# Nanobody design review: the strands and loops of ShcA

A glutamate sits in a loop of ShcA, a type III chaperone protein from Pseudomonas, placing a negative charge beside strands rich in leucine and isoleucine. This review follows mutants of a nanobody modelled against that surface. All structures and statements about binding come from predictions of the interface and its quality, untested by experiment.

Target sequence: MSSLFYKTLLDDFSRSMEMHALVFDDKGACNLIIDKAFALTLLRDDTHQRLLLIGLLEPHEDLPLQRLLAGALNPLVNAGPGIGWDDQSGLYHAYQSIPREKVSVEMLKLEIAGLVEWMRCWREART

Starting nanobody: QVQLQESGGGLVQPGGSLRLSCAASGFTSNFLIMSWVRQAPGEGREWVSSIVVSNDRTYYADSVKGRFTIARDNVKNTLYLLMDSLKSDDTAVYYCARSDLLGVSSSWGQGTQVTVSS

The two are predicted to dock like this:
Amino acid sequence: MSSLFYKTLLDDFSRSMEMHALVFDDKGACNLIIDKAFALTLLRDDTHQRLLLIGLLEPHEDLPLQRLLAGALNPLVNAGPGIGWDDQSGLYHAYQSIPREKVSVEMLKLEIAGLVEWMRCWREART
Amino acid sequence: QVQLQESGGGLVQPGGSLRLSCAASGFTSNFLIMSWVRQAPGEGREWVSSIVVSNDRTYYADSVKGRFTIARDNVKNTLYLLMDSLKSDDTAVYYCARSDLLGVSSSWGQGTQVTVSS
């Protein structure tokens, strides 16, 4: 039962993080704010059996777009998240996924922490 | 379900000013971004401005930067677009939207027409 699995996942994750109870909405999305500063959406992709993690990237006026794209390039040494631009909001997002068979509270914590750290580095980038 | 209603459009001379409003009513889902988007006849949609709910930071398309200001009033649950120094190229129907990070808002109004003197 996919919905029971994900309900249990979010219940256990919320408890372990000492957060309010999280739920997926009717579109399979769950929005959360980490450290009062990092906006994320968790999205169920039942068709491809994965959980997507999507983080908001605000543009830098001091850094060219090419710098953002270079950070996402996936050579084995310098892999980053996928990058998308949303023409409705004018903002960027970073995304990663967890295959359904690897989804656990521990994996979700690890992947969120990694994505948030990448977002933090982007926010704080200079020159 | 949330319902959005834009207002404040009208006919204005070049160099003039308008203030658009977007009132929200009904059930309000969790959202992260509020935006203004415009569409001129026969054209595709063009993003105008956004405000990020968590930190109130604002962003503008290059075509409107310095002339338009996005703002919101949480008490009235209303989004605004203050438009100054209007040009004929600003003629369009203006829509407000609320969205998550999935890219497509589920909430749009019917829009409000802005016409800068022909």
């Amino acid at each position: 039962m996919s919905s029971l699995f994900y309900k249990t996942l979010l219940d256990d994750f919320s408890r372990s993080m000492e957060m309010h109870a999280l739920v997926f909405d009717d579109k399979g999305a769950c929005n959360l704010i980490i450290d009062k500063a990092f906006a994320l959406t968790l999205l169920r992709d039942d068709t491809h059996q994965r959980l997507l993690l999507i983080g908001l990237l605000e543009p830098h006026e001091d850094l060219p777009l090419q710098r953002l794209l270079a950070g996402a390039l996936n050579p084995l040494v310098n892999a980053g998240p996928g990058i998308g631009w949303d023409d409705q909001s004018g903002l960027y997002h970073a995304y990663q996924s967890i295959p359904r068979e690897k989804v656990s509270v521990e994996m979700l914590k690890l992947e969120i922490a990694g994505l948030v750290e990448w977002m933090r580095c982007w926010r704080e980038a200079r020159t | 379900q949330v319902q959005l209603q834009e207002s404040g459009g009208g006919l204005v001379q070049p160099g003039g000013s308008l203030r658009l409003s977007c009132a929200a009513s009904g059930f309000t889902s969790n959202f992260l971004i509020m935006s203004w988007v415009r569409q001129a006849p026969g054209e595709g949609r063009e993003w105008v401005s956004s405000i990020v709910v968590s930190n109130d930071r604002t962003y503008y398309a290059d075509s409107v930067k310095g002339r338009f200001t996005i703002a919101r009033d949480n008490v009235k649950n209303t989004l605004y677009l203050l438009m100054d120094s209007l040009k004929s190229d600003d003629t369009a129907v203006y829509y407000c939207a609320r969205s998550d990070l999935l890219g497509v808002s589920s909430s749009w109004g019917q829009g409000t027409q802005v016409t800068v003197s022909s």

Numbering runs sequentially along each chain and follows no antibody scheme.

The glutamate is target Glu58, which meets Asn55, Arg57 and Tyr59 of the binder's CDR2 loop. In CDR3, binder Leu101 lies across target strand residues Leu40, Thr41, Ile54, Gly55 and Leu56. In CDR1, binder Leu32 touches target Asn31 and Ala39, while the binder's framework tryptophans rest against the target loop around Gln88. This starting design is the first running best, and each mutant is made from and compared with the running best of the moment.

## The Glu58 loop and the neighbouring strands

Y59R/S106D is predicted to weaken binding greatly. Binder Tyr59 hydrogen-bonds to target Glu58 and lies against Glu58, Pro59 and Leu91, whereas Ser106 in CDR3 has no lasting contact. An arginine might seem a natural partner for the glutamate, but the mutant cannot be placed reliably on the target, so the two mutations cannot be judged separately.

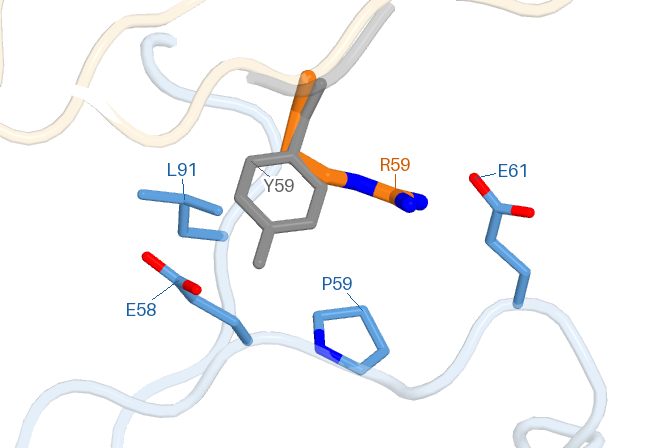
Y59R beside target Glu58, Pro59, Glu61 and Leu91, with the old side chain gray, the new one orange and target residues blue. Here and below, any dashes link polar atoms that lie close in one sampled model; only those that persist from model to model count as bonds in the text.

With L32H/Y59R, computed binding goes down sharply. Binder Leu32, which touches target Asn31 and Ala39, becomes a polar ring, and again no dependable pose emerges. Y59R is the common suspect, perhaps because a flexible, charged chain replaces a flat ring poorly, but it is never tested alone.

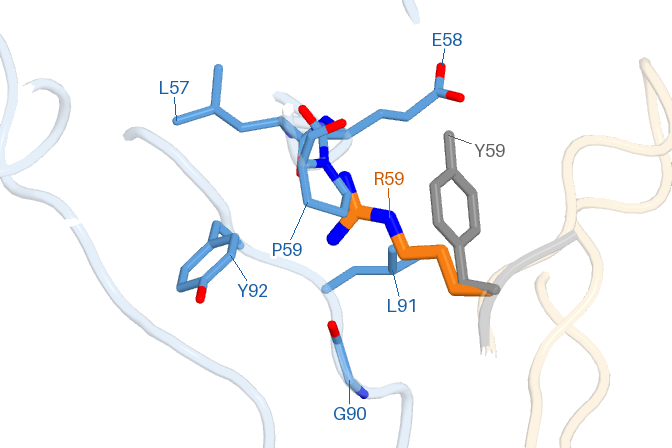
Y59R laid onto the earlier design's pose, near target Glu58, Pro59, Leu91 and Tyr92.

Y59H alone is predicted to be harmless, with no clear gain. Histidine keeps the hydrogen bond to target Glu58 and the packing against Glu58, Pro59 and Leu91. A smaller ring with a polar group apparently does the same job as tyrosine. The starting design remains the running best.

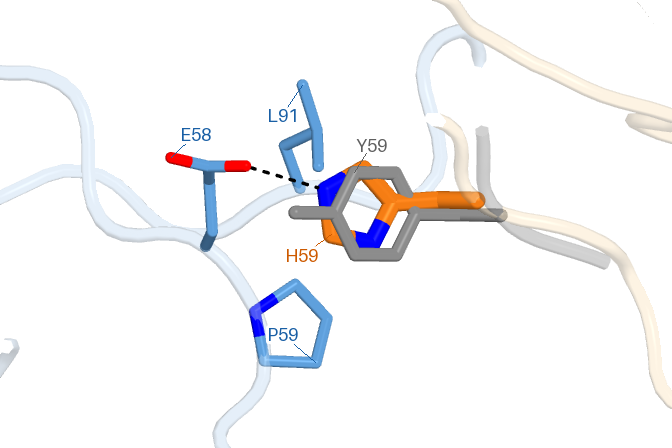
Y59H with target Glu58, Pro59 and Leu91.

L102P, in CDR3, is predicted to weaken binding. Leucine touches target Ile54, while proline touches His93 instead, and neighbouring binder Leu101 loses contact with target Leu40 and Gly55. Proline restricts the backbone and has no amide hydrogen, so it may distort the loop that positions Leu101.

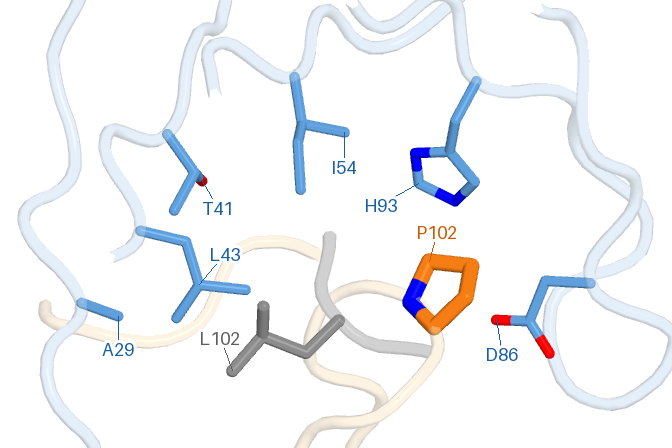
L102P among target residues including Ile54, Asp86 and His93.

The combination L32Q/Y59F/G103Y is predicted to be harmful. Binder Gln32 forms hydrogen bonds to target Asn31 and Thr41, and binder Tyr103 reaches target Leu43, where glycine only grazed Gln88. However, binder Phe59 has no hydroxyl to offer target Glu58, and binder Leu101 loses target Leu40. These losses may outweigh the new contacts, and the mutant is set aside.

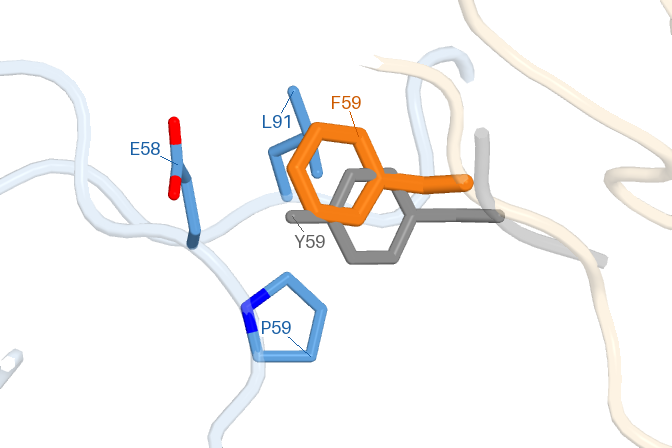
Y59F with target Glu58, Pro59 and Leu91.

## CDR3 between the Asp25 and Gln88 loops

Y59H/S99H/D100Y is predicted to strengthen binding and becomes the running best. Binder Ser99 and Asp100 only brush the target. Their larger replacements reach it: His99 hydrogen-bonds to the backbone of target Gln88 and rests against Gln88 and Ser89, while Tyr100 hydrogen-bonds to target Asp25 and touches Ala29. Binder Ser35 also gains a hydrogen bond to the target's Gln88 backbone. Since Y59H alone changes little, the gain probably comes from the CDR3 pair.

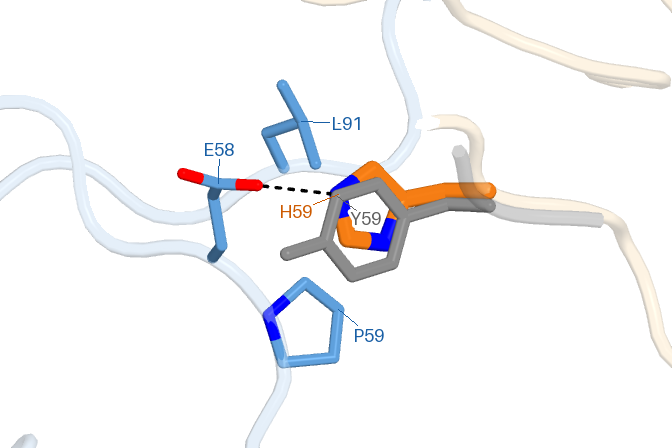
The Y59H mutation of this mutant, with target Glu58, Pro59 and Leu91.

L32I/G103E sends computed binding far down. In the running best, binder Leu32 contacts target Asn31 and binder Gly103 just grazes target Leu43. The mutant has no reliable pose to explain the result. Branching near the backbone at 32, or a charge and lost flexibility at 103, are possible causes.

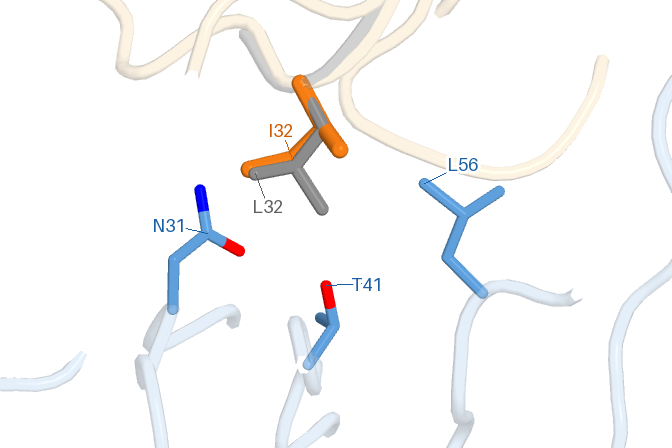
L32I laid onto the earlier design's pose, with target Asn31, Thr41 and Leu56.

For F27I/L32F/L101R, the prediction is much weaker binding, again without a trustworthy pose. Binder Phe27 in CDR1 has no lasting contact, and Leu32 touches target Asn31. Binder Leu101, however, covers target Leu40, Thr41, Ile54, Gly55, Leu56 and His93. Putting a charge on that largely nonpolar patch is the likeliest cause, although this mutant does not isolate it.

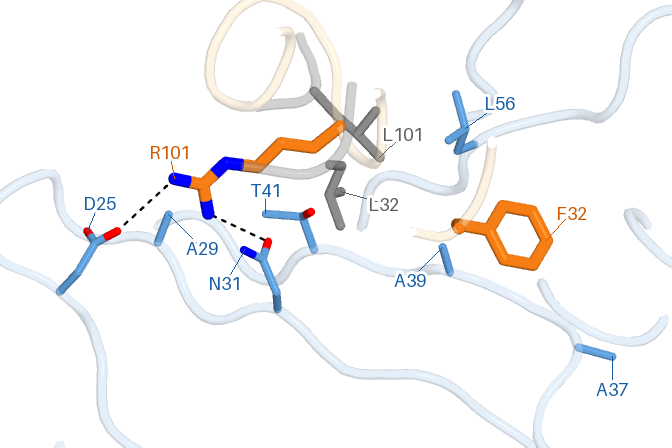
L101R and L32F with target residues including Asp25, Asn31, Ala39, Thr41 and Leu56.

F27A/L102T leaves computed binding about the same and is not carried forward. Binder position 27 has no steady contact either way. Binder Leu102 lies against target Ile54, His93 and Tyr95, with a backbone hydrogen bond to His93, whereas threonine touches Asp86 and His93. Binder Leu101 gives up target Ile54, Gly55 and Leu56 for Leu43, and the backbone of binder Gly103 bonds to target Asp86. The gains and losses seem to cancel.

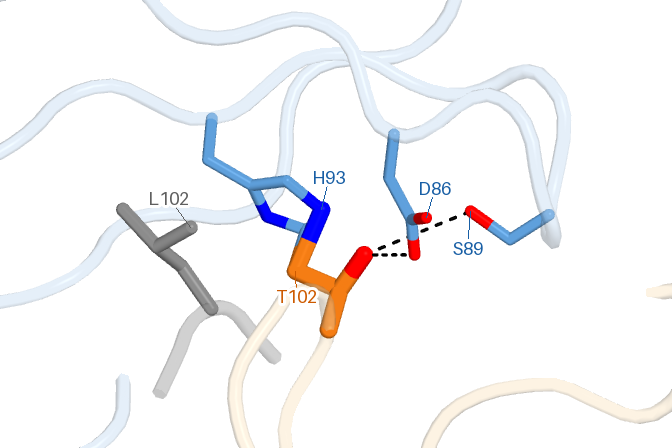
L102T with target Asp86, Ser89 and His93, the old binder laid onto the new pose.

V52I/Y100D/L102G is predicted to make little difference, so the running best stands. In CDR2, Ile52 adds target Leu91 to valine's contacts with Leu56 and Glu58. Binder Asp100 trades the hydrogen bond to target Asp25 for a close approach of like charges, and Gly102 scarcely reaches target Ile54 and His93. Either the isoleucine compensates, or the side chains at 100 and 102 matter less than their contacts suggest.

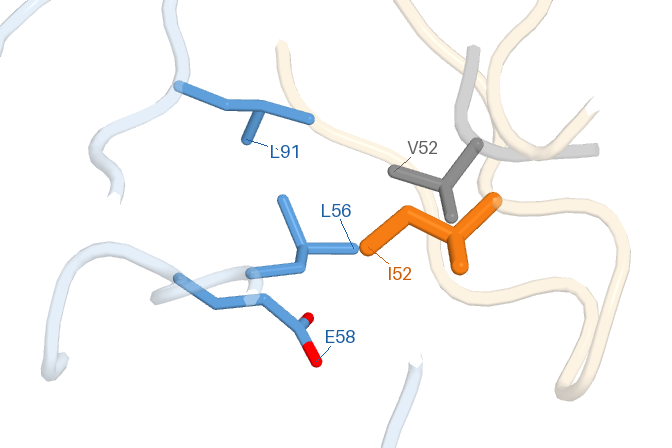
V52I with target Leu56, Glu58 and Leu91.

With H59Y/H99T, computed binding goes down. Tyrosine at 59 makes the same contacts as histidine, but binder Thr99 loses the hydrogen bond to the target's Gln88 backbone and only skims the surface. Binder Tyr100 also loses target Asp25 and Ala29, and Leu101 loses target Thr41. This suggests that His99 helps hold the adjoining CDR3 residues in place.

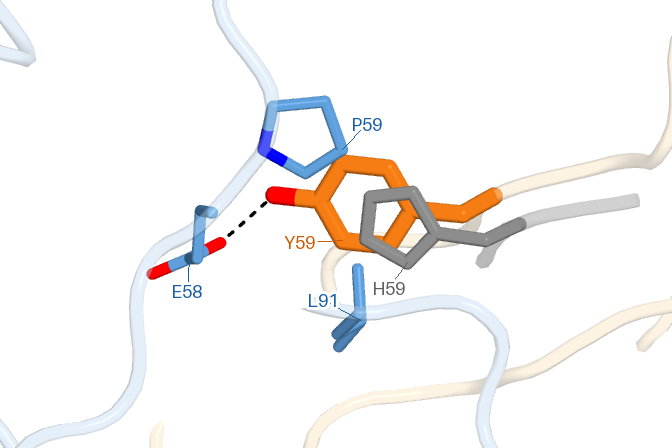
H59Y with target Glu58, Pro59 and Leu91.

## The strand surface around Ile54 and His93

H59L/L102P is predicted to be harmful. Binder Leu59 keeps the packing of histidine but cannot hydrogen-bond to target Glu58. Binder Pro102 touches target Asp86 in place of Ile54, His93 and Tyr95, and the backbone bond to His93 disappears. Binder Val52 also leaves target Leu56 and Glu58. The proline is unfavourable on its own in the starting design, so the cost of Leu59 is uncertain.

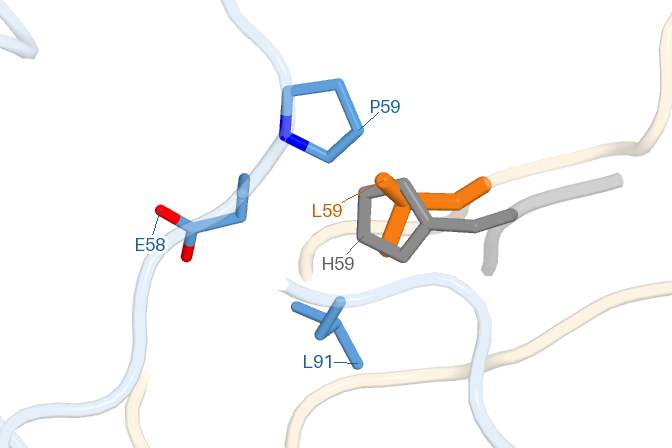
H59L with target Glu58, Pro59 and Leu91.

Under D56G/L102A, computed binding goes up, and this mutant becomes the running best. Binder Ala102 gives up target Tyr95 but still touches Ile54 and His93 and keeps the backbone bond to His93. Binder position 56, in CDR2, has no lasting contact before or after. The contacts do not explain the gain, though they suggest that a small side chain is enough at 102.

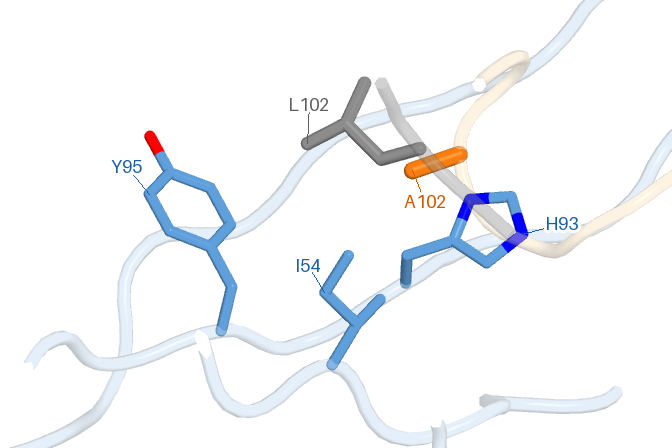
L102A with target Ile54, His93 and Tyr95.

L101R on its own is predicted to weaken binding severely. Arginine keeps target Thr41 and reaches Leu43, but abandons Leu40, Ile54, Leu56 and His93. The pose shifts, and binder Tyr100 loses target Asp25 and Ala29. The nonpolar patch probably cannot repay the cost of burying a charge, which supports the earlier suspicion about F27I/L32F/L101R.

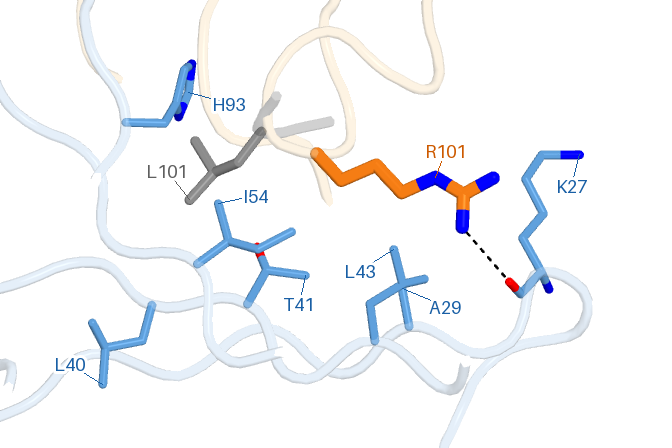
L101R with target residues including Leu40, Thr41, Leu43, Ile54 and His93.

N30D/L32F/L101I lowers computed binding. In CDR1, Asp30 loses asparagine's hydrogen bond to target Asp25 and bonds through its backbone to Asn31, while Phe32 adds contacts with target Ile33 and Ala39. Binder Ile101 keeps most of the patch but exchanges target His93 for Ala39, and binder Ala102 loses its backbone bond to His93. An acid near target Asp25 or the altered shape at 101 could be responsible, as could the bulk at 32.

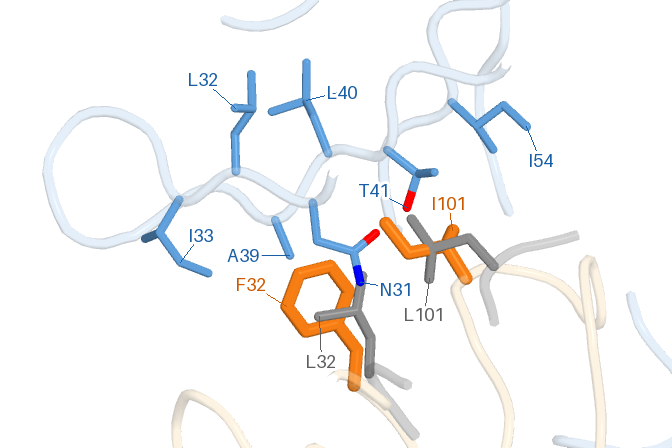
L101I and L32F with target residues including Asn31, Ile33, Ala39, Thr41 and Ile54.

H59Y/A102P is predicted to be very harmful. The contacts at binder position 59 are unchanged. Binder Pro102 still touches target His93 but loses the backbone bond to it and the contact with Ile54, and binder Tyr100 comes away from target Asp25 and Ala29. Given the near equivalence of tyrosine and histidine at 59 earlier, proline is the probable cause.

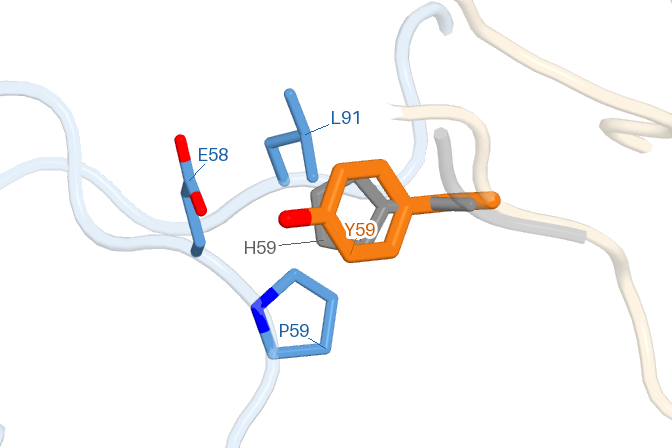
The H59Y mutation of this mutant, with target Glu58, Pro59 and Leu91.

## The surface facing CDR2

V52I/V53W/Y100D is predicted to weaken binding. Binder Ile52 again adds target Leu91, and position 53 makes no steady contact as valine or tryptophan. Binder Asp100 loses tyrosine's hold on target Asp25, Lys27 and Ala29. Binder Leu101 also loses target His93, and Ala102 loses target Ile54 and its backbone bond to His93. A loosened CDR3 is a plausible reason, but V52I and Y100D are tolerated together in an earlier mutant, so the tryptophan or the different background may matter.

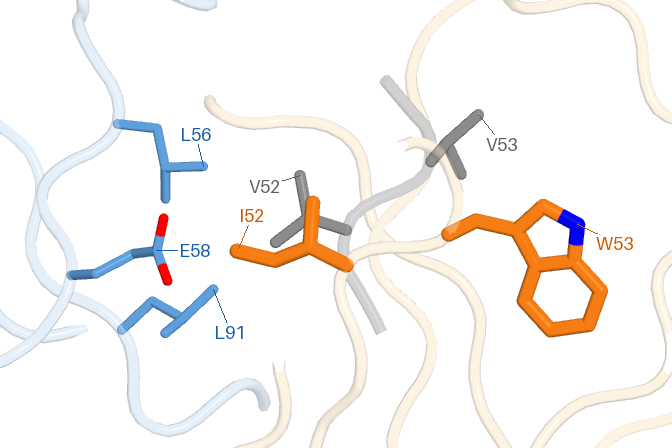
V52I and V53W with target Leu56, Glu58 and Leu91.

S54Y is predicted to be helpful and becomes the running best. Binder Ser54 hardly reaches target Ile33 and Ala39. Tyrosine lies against Ile33, Ala37 and Ala39 of the target and hydrogen-bonds to the Ala37 backbone. The gain belongs to this single mutation, probably because the ring covers nonpolar surface while the hydroxyl finds a polar partner.

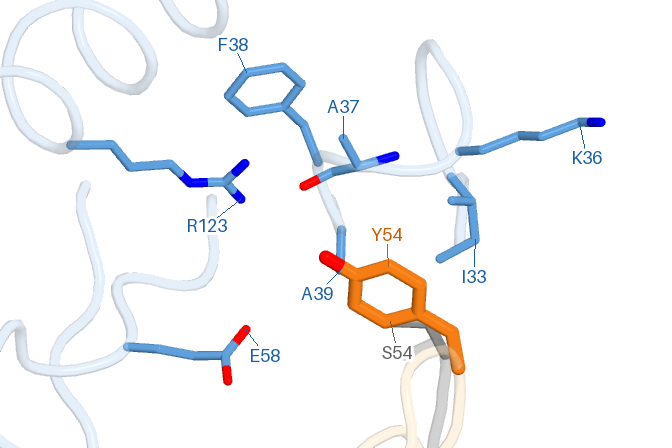
S54Y with target residues including Ile33, Lys36, Ala37, Phe38 and Ala39.

## The whole interface

The best design overall carries S54Y/D56G/Y59H/S99H/D100Y/L102A. It is predicted to bind far better than the starting nanobody, and its interface is modelled with confidence.

Final nanobody: QVQLQESGGGLVQPGGSLRLSCAASGFTSNFLIMSWVRQAPGEGREWVSSIVVYNGRTHYADSVKGRFTIARDNVKNTLYLLMDSLKSDDTAVYYCARHYLAGVSSSWGQGTQVTVSS

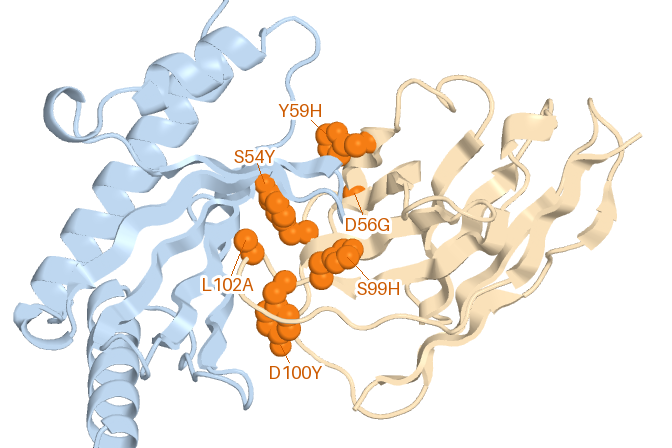
The final complex, with the target pale blue, the binder pale orange and side chains that differ from the start as orange spheres.

The predictions favor a nonpolar centre surrounded by rings that can also form hydrogen bonds. The centre is binder Leu101, on the target strands bearing Leu40, Ile54 and Leu56. Around it, they favor histidine or tyrosine at binder position 59, joining Asn55 and Arg57 at target Glu58, and tyrosine at 54 against target Ile33, Ala37 and Ala39. Histidine at 99 appears to suit the target's Gln88 loop, which the binder's Trp47, Ser50 and Trp108 also engage. Tyrosine at 100 reaches target Asp25, though the evidence that it is needed is mixed. Alanine suffices at 102.

The clearest things to avoid in the binder are arginine at 101 and proline at 102, each predicted to weaken binding on its own. Arginine, phenylalanine or leucine at 59 and replacements for Leu32 or Gly103 also appear only in mutants with lower computed binding, but always alongside other mutations, so those cautions are less certain.